Client: What surface does this minibinder cover on its target, bacterial serine acetyltransferase?

Target sequence: MLACALTARNHCFAYSFWLRLASKGPSPLRQVARLMHYRLSRRYGVQIPVETRIGEGLYIGHGVGIVVNGGTVIGDNCNLSQFVSIGTNHGTPAVIGNNVYIGPNVCVVEDVRIGDNATIGAGSVVVHDVPENATVAGVPARVLNYNDPGRYCRCV

Starting binder: GFKELMKKFVKEFRKLVDDDIYKKVADILEEDDNKEKLDKLLDLLEENPSSNTHVFVIAVMVYYLDDAFSDEVTERLFEVVAKFLEKQNQ

The predicted pose of the binder on its target:
């Protein structure tokens, strides 16, 4: 359970460990973990709320400048880069499928579904649904191709 | 604040361990080097794999030594906690 959630180890291993324990750990250890998670949020500049529904294998390559709305759903084996914003402004938080790569400086808005195995290119603004297996990029993000589904999300 | 809440947890969790474990923790905290303190506390967790010891010792680590948590220390802690939680969930 906890070990599975951390199988995609990265430079933010500490953040991920305390986040998962704070979310689903047994009491009273969970309450200790919530305090440590909050402290690491400030130290690293990463805000992934404990209520965020995150599948197994989340990889955070460079844990800085990441802000995720707690209502967001993130599937298994996703890869989040630095300076990613997944937010909401009066809509339904985004739903992100499995094996999704979100490149640096991507903004994902509300009312968006990102299909399985999608690749979101650096600097993109995702304002519409992204089809499964698509590579998208741009402001606003548009489909570039379907050539390499799940490119950055291998879990061996 | 953070320190006040963690102090409260340490005080409550002290009740979960016997005087032998408490004394060992107190002796470890007298060391000068924070890295050495964390390594010895992790050794204690490995030697005493019980829920009560884990809760108390981890709270002590967070309360006294939160600024000393490296990725290396956290990886050791993960291994200890994961092994313990797998046991409880099987």
């Amino acid at each position: 359970m906890l070990a599975c959630a951390l199988t995609a180890r990265n430079h933010c291993f500490a953040y991920s460990f305390w986040l998962r324990l704070a979310s689903k750990g047994p009491s009273p250890l969970r309450q200790v973990a919530r305090l440590m998670h909050y402290r690491l949020s400030r130290r690293y500049g990463v805000q992934i709320p404990v209520e965020t529904r995150i599948g197994e294998g989340l990889y955070i390559g460079h844990g800085v400048g990441i802000v995720v709305n707690g209502g967001t759903v993130i599937g298994d084996n996703c890869n989040l880069s630095q300076f990613v914003s997944i937010g909401t402004n009066h809509g339904t938080p985004a739903v992100i499928g499995n094996n999704v790569y979100i490149g640096p400086n991507v903004c994902v808005v509300e009312d968006v579904r990102i299909g399985d195995n999608a690749t979101i290119g650096a600097g993109s603004v995702v304002v519409h649904d992204v089809p499964e297996n698509a590579t998208v990029a741009g402001v606003p993000a548009r489909v570039l191709n379907y050539n390499d589904p799940g490119r950055y999300c291998r879990c061996v | 604040g953070f320190k006040e809440l963690m102090k409260k947890f340490v005080k409550e969790f002290r009740k979960l361990v016997d005087d032998d474990i408490y004394k060992k923790v107190a002796d470890i905290l007298e060391e000068d080097d924070n890295k050495e303190k964390l390594d010895k506390l992790l050794d204690l967790l490995e030697e005493n794999p019980s829920s009560n010891t884990h809760v108390f010792v981890i709270a002590v680590m967070v309360y006294y030594l939160d600024d000393a948590f490296s990725d290396e220390v956290t990886e050791r802690l993960f291994e200890v906690v994961a092994k313990f939680l797998e046991k409880q969930n099987q």

Consultant: A mostly helical patch of aromatic and aliphatic side chains, with several arginines. The structures and binding effects discussed here are all predicted, and none is measured.

Client: What does the opening round, F13I+E75F+E86R, do to the binder?

Consultant: By the model, it is less likely to bind than the start, which remains our template, the best design so far. Binder F13 rests against target P28 and V32, binder E75 forms a salt bridge with target R9, and binder E86 has no steady partner. The variant cannot be placed reliably, and this round cannot separate the three substitutions.

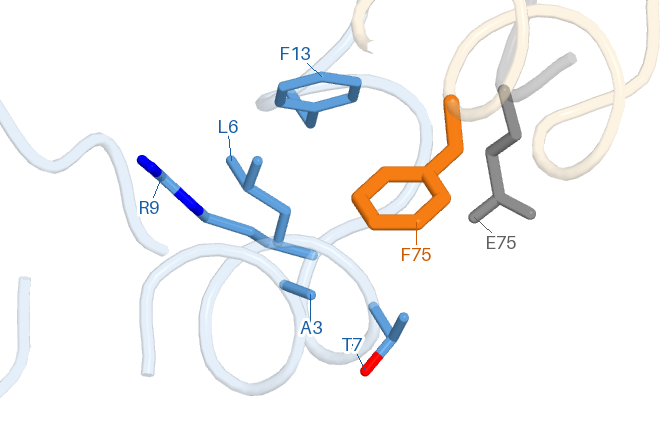
E75F near target R9 and F13, with the old side chain gray, the new one orange and target residues blue. These views use one predicted model apiece and draw its polar contacts as dashes; the text counts only contacts that most of the models share.

Client: What about D66V?

Consultant: Predicted binding becomes far less likely. D66, in binder helix 4, makes a salt bridge with target R39. No dependable arrangement emerges for the variant, but valine cannot pair with that positive charge, which plausibly explains the loss.

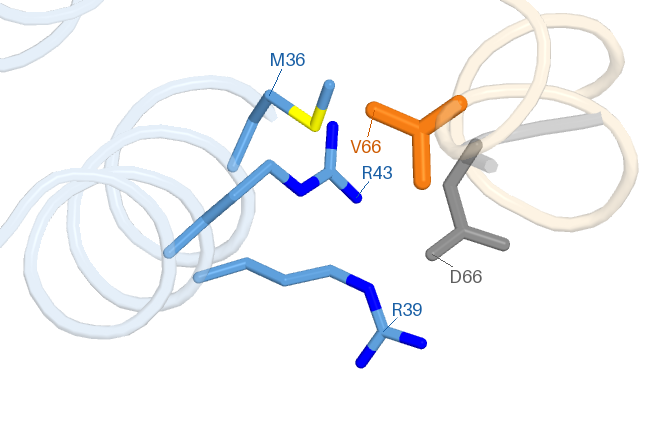
D66V laid onto the earlier design's pose, beside target M36, R39 and R43.

Client: And F13I alone?

Consultant: The model rates it less likely to bind, and leaves its position uncertain. I infer that the shorter, branched isoleucine covers target P28 and V32 less well than the ring in binder helix 1. This substitution could account for the first round's loss, though that does not clear the other two.

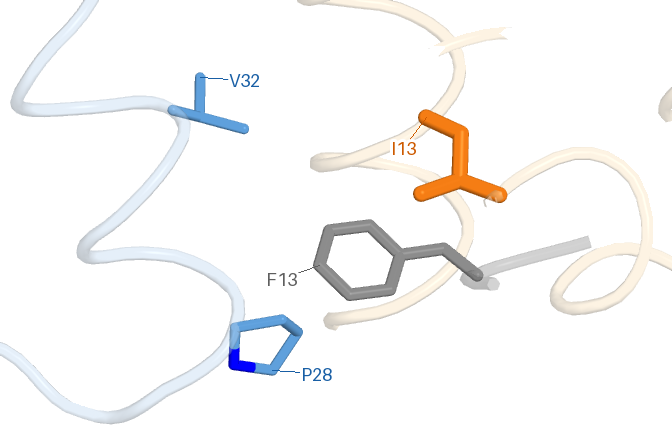
Binder F13I beside target P28 and V32.

Client: How does I58D fare?

Consultant: It is far less likely to bind, by the model. I58, in binder helix 4, sits against target W18 and L29. Burying a charge among those nonpolar groups would be costly, a probable reason why no convincing complex appears.

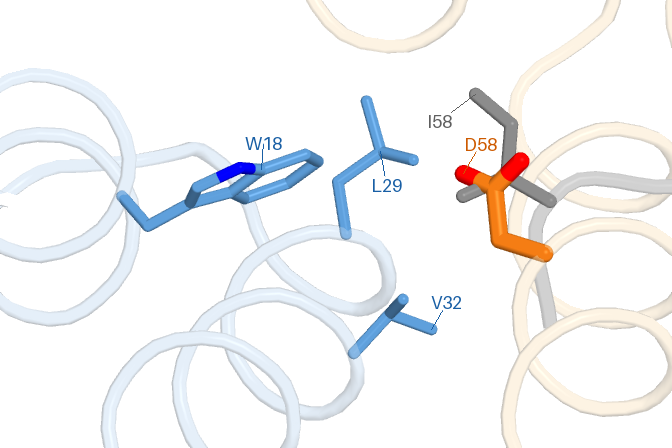
I58D with target W18, L29 and V32.

Client: What happens with M6Y?

Consultant: The modelled chance of binding is about the same, so the template stays. Methionine, in binder helix 1, touches target V32 and L35, while tyrosine finds no steady partner. The binder shifts: helix 1 gives up other contacts as helix 4 gains some with target P28 and V32, perhaps compensating.

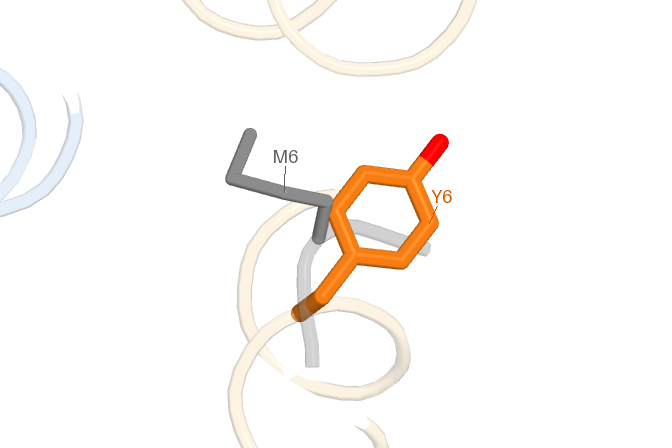
M6Y, with the old binder laid onto the new pose.

Client: And F9Y?

Consultant: That variant is far more likely to bind, by the model, and becomes the template. Phenylalanine, in binder helix 1, contacts target Q31, V32 and L35, whereas tyrosine keeps only L35. The binder moves, bringing its F2 against target Y38 and its V55 against target L29 and V32, while losing some other helix 1 contacts. The added hydroxyl may favor this new seating, but the contacts alone do not explain so large a gain.

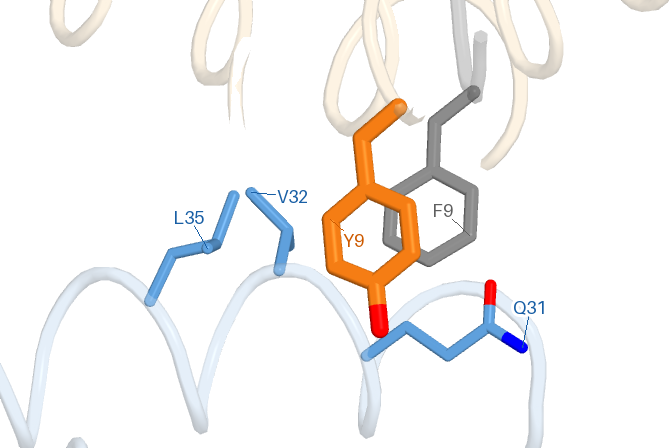
F9Y beside target Q31, V32 and L35.

Client: What does F2L+F13L+V55L do?

Consultant: It makes binding far less likely in the prediction, with no trustworthy placement. In the template, binder F2 meets target L35 and Y38, binder F13 meets target V32, and binder V55 nestles against target P28, L29 and V32. Removing the rings may cost coverage, and enlarging the valine may crowd the site, but neither effect is isolated.

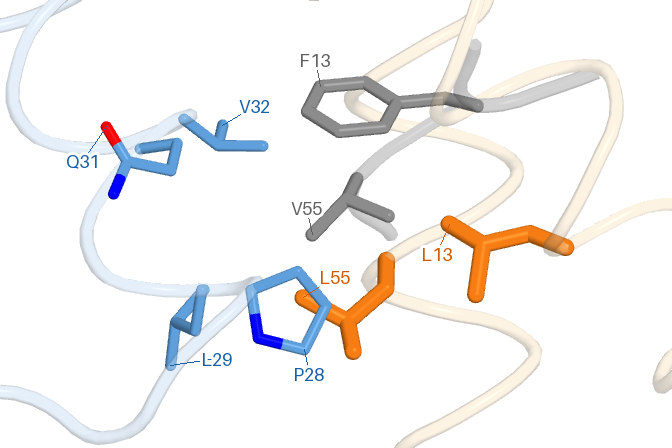
Binder V55L+F13L with target P28, L29, Q31 and V32.

Client: How about T74W?

Consultant: The model finds it far less likely to bind. T74, in binder helix 5, lies against target L40 in this template. Tryptophan may simply be too large there, although the variant's geometry is too uncertain to confirm that.

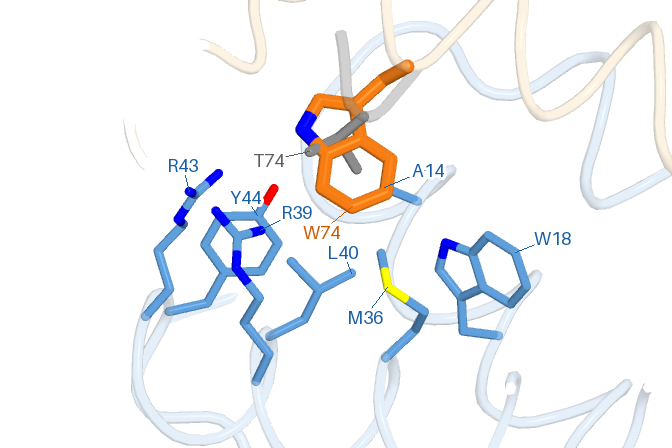
T74W among target residues including M36, R39, L40 and Y44.

Client: And A82L?

Consultant: Binding is predicted to be less likely. Alanine, in binder helix 5, touches target F17. Leucine keeps that contact and also reaches target L6, so the contacts do not explain the decline. Touching more of the target is no guarantee of improvement.

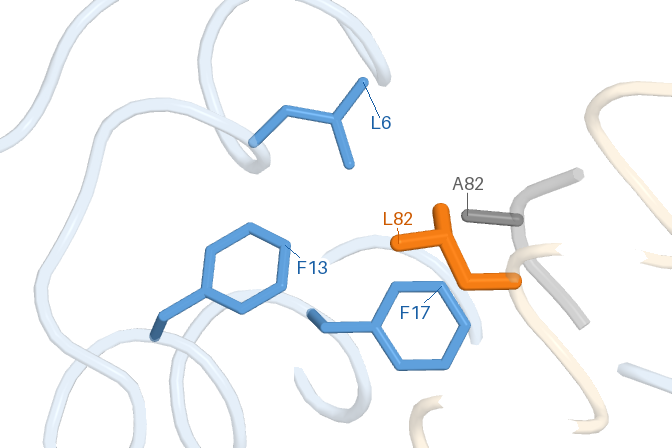
A82L near target L6, F13 and F17.

Client: What comes of F69Q?

Consultant: By the model, this design is less likely to bind. F69, in a binder loop, leans on target M36 and R39, and its backbone hydrogen-bonds to target R39 and R43. Glutamine retains the R39 packing and the R43 bond but loses the rest, suggesting that a polar amide is a poor partner for the target's methionine.

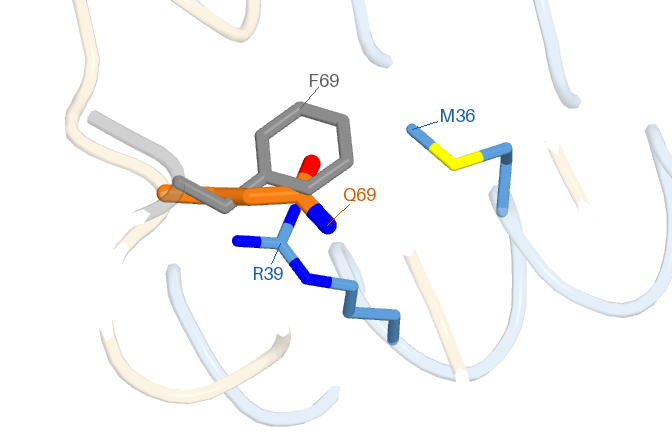
F69Q beside target M36 and R39.

Client: What about M6A?

Consultant: It is more likely to bind, according to the model, and joins F9Y in the template. Methionine only grazes target L35 here, while alanine settles against it. Binder L5 also regains target L35, and binder F13 regains target P28. A small side chain may let helix 1 lie closer, an advantage the earlier tyrosine would not offer.

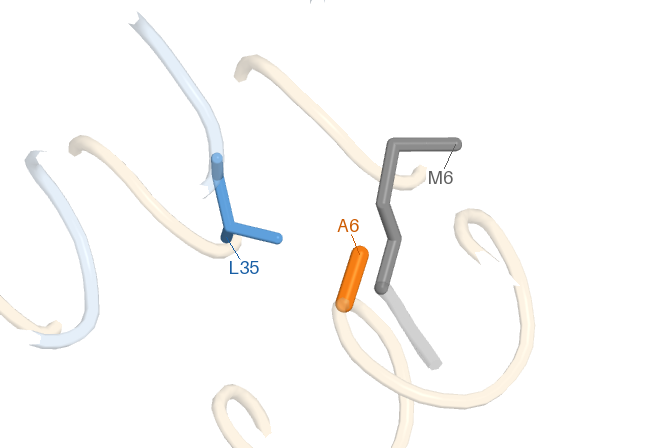
M6A next to target L35.

Client: And Y9V?

Consultant: The computed likelihood of binding falls. Binder Y9 now rests on target Q31 and L35, whereas valine just brushes Q31. Contacts rearrange elsewhere too, with binder F13 leaving target V32 and binder F84 reaching target L29. Valine probably lacks the reach this position needs, and tyrosine stays.

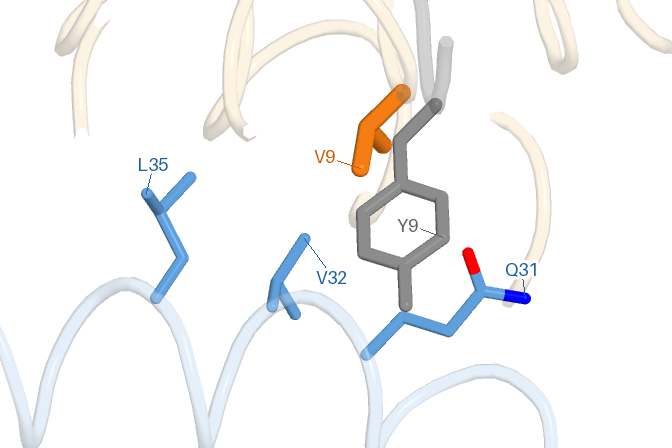
Y9V with target Q31, V32 and L35.

Client: How does F2I+A6Y+V55F turn out?

Consultant: Far less likely to bind, by the model, and without a reliable structure. The substitutions alter binder F2 and A6, both against target L35, and binder V55, against target P28, L29 and V32. Crowding is plausible, but tyrosine at position 6 is tolerated in the starting design, and no single change can be blamed.

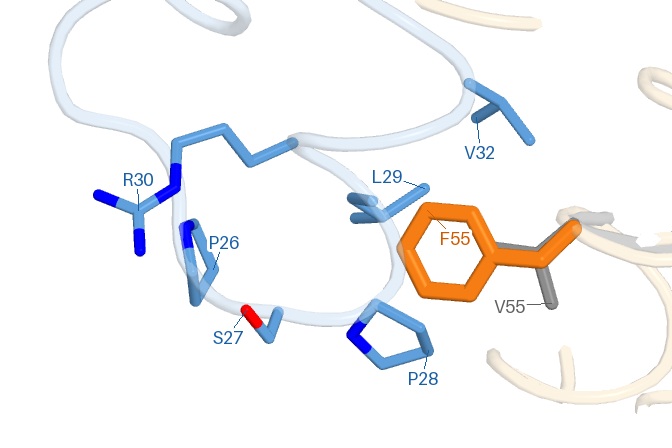
V55F laid onto the earlier design's pose, near target P28, L29 and V32.

Client: What does E75N change?

Consultant: The model considers it about as likely to bind, so the template keeps glutamate. E75, in binder helix 5, contacts target N10, while asparagine skims target R9, N10, H11 and A14. The charge appears dispensable in this template, where it forms no salt bridge.

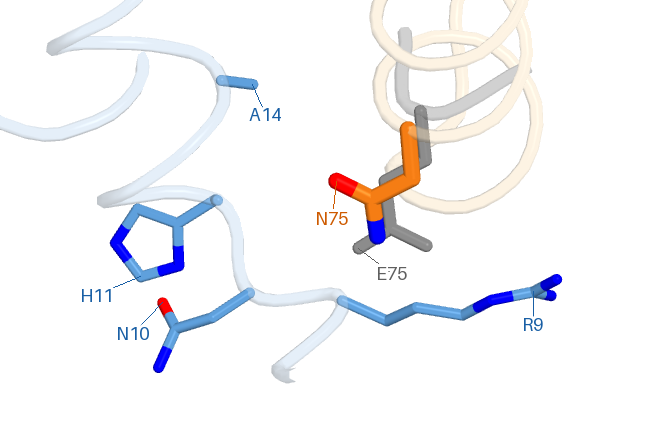
E75N beside target R9, N10, H11 and A14.

Client: And V55A+F69M+F78M?

Consultant: Together they make the design more likely to bind, by the model, and all are kept. Binder A55 holds target P28 and V32 but releases L29. Binder M69 preserves the packing against target M36 and R39 and the backbone bond to R39, losing the one to R43. Binder M78, in helix 5, covers target F13, A14 and F17 as phenylalanine does. Binder S51 gains target L29, and binder I58 gains target W18. Smaller or more flexible side chains may ease the fit, but the credit belongs to the set.

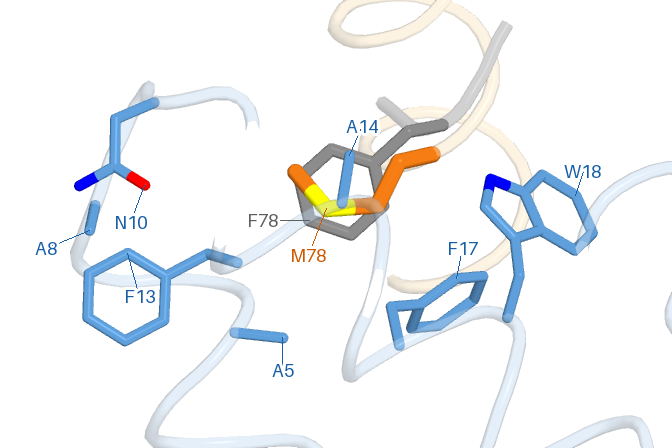
F78M among target residues including F13, A14, F17 and W18.

Client: Which design ranks highest overall?

Consultant: The one carrying M6A+F9Y+V55A+F69M+F78M, predicted to be far more likely to bind than the start, with a confidently modelled interface.

Its sequence: GFKELAKKYVKEFRKLVDDDIYKKVADILEEDDNKEKLDKLLDLLEENPSSNTHAFVIAVMVYYLDDAMSDEVTERLMEVVAKFLEKQNQ

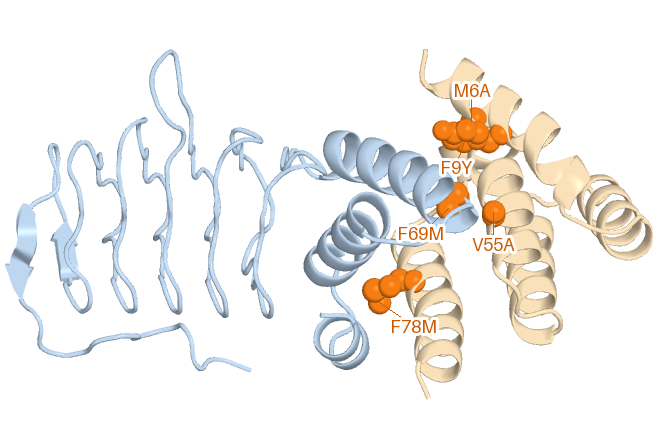
The whole final complex, with the target pale blue, the binder pale orange and side chains that differ from the start as orange spheres.

Client: So what does this target want from a binder?

Consultant: The predictions favor a fitted nonpolar face supported by charge pairing. Against the target helix running through P28, V32 and L35, they favor tyrosine at binder position 9, phenylalanine at 13 and a small alanine at 6. Phenylalanine at 2 and a small residue at 55 also look suitable, though that evidence comes only from combined substitutions.

They also favor hydrophobic side chains at binder 58, facing target W18, at 69, facing target M36, and at 78, facing target F17. Binder D66 supplies the acidic partner for target R39. In the final model, binder D71 and E79 also pair with target R43 and R9, respectively, though neither is tested by substitution.

The changes to avoid are a negative charge at 58, a polar amide at 69, loss of the acid at 66, shorter branched residues at 9 or 13, and added bulk at 74 or 82.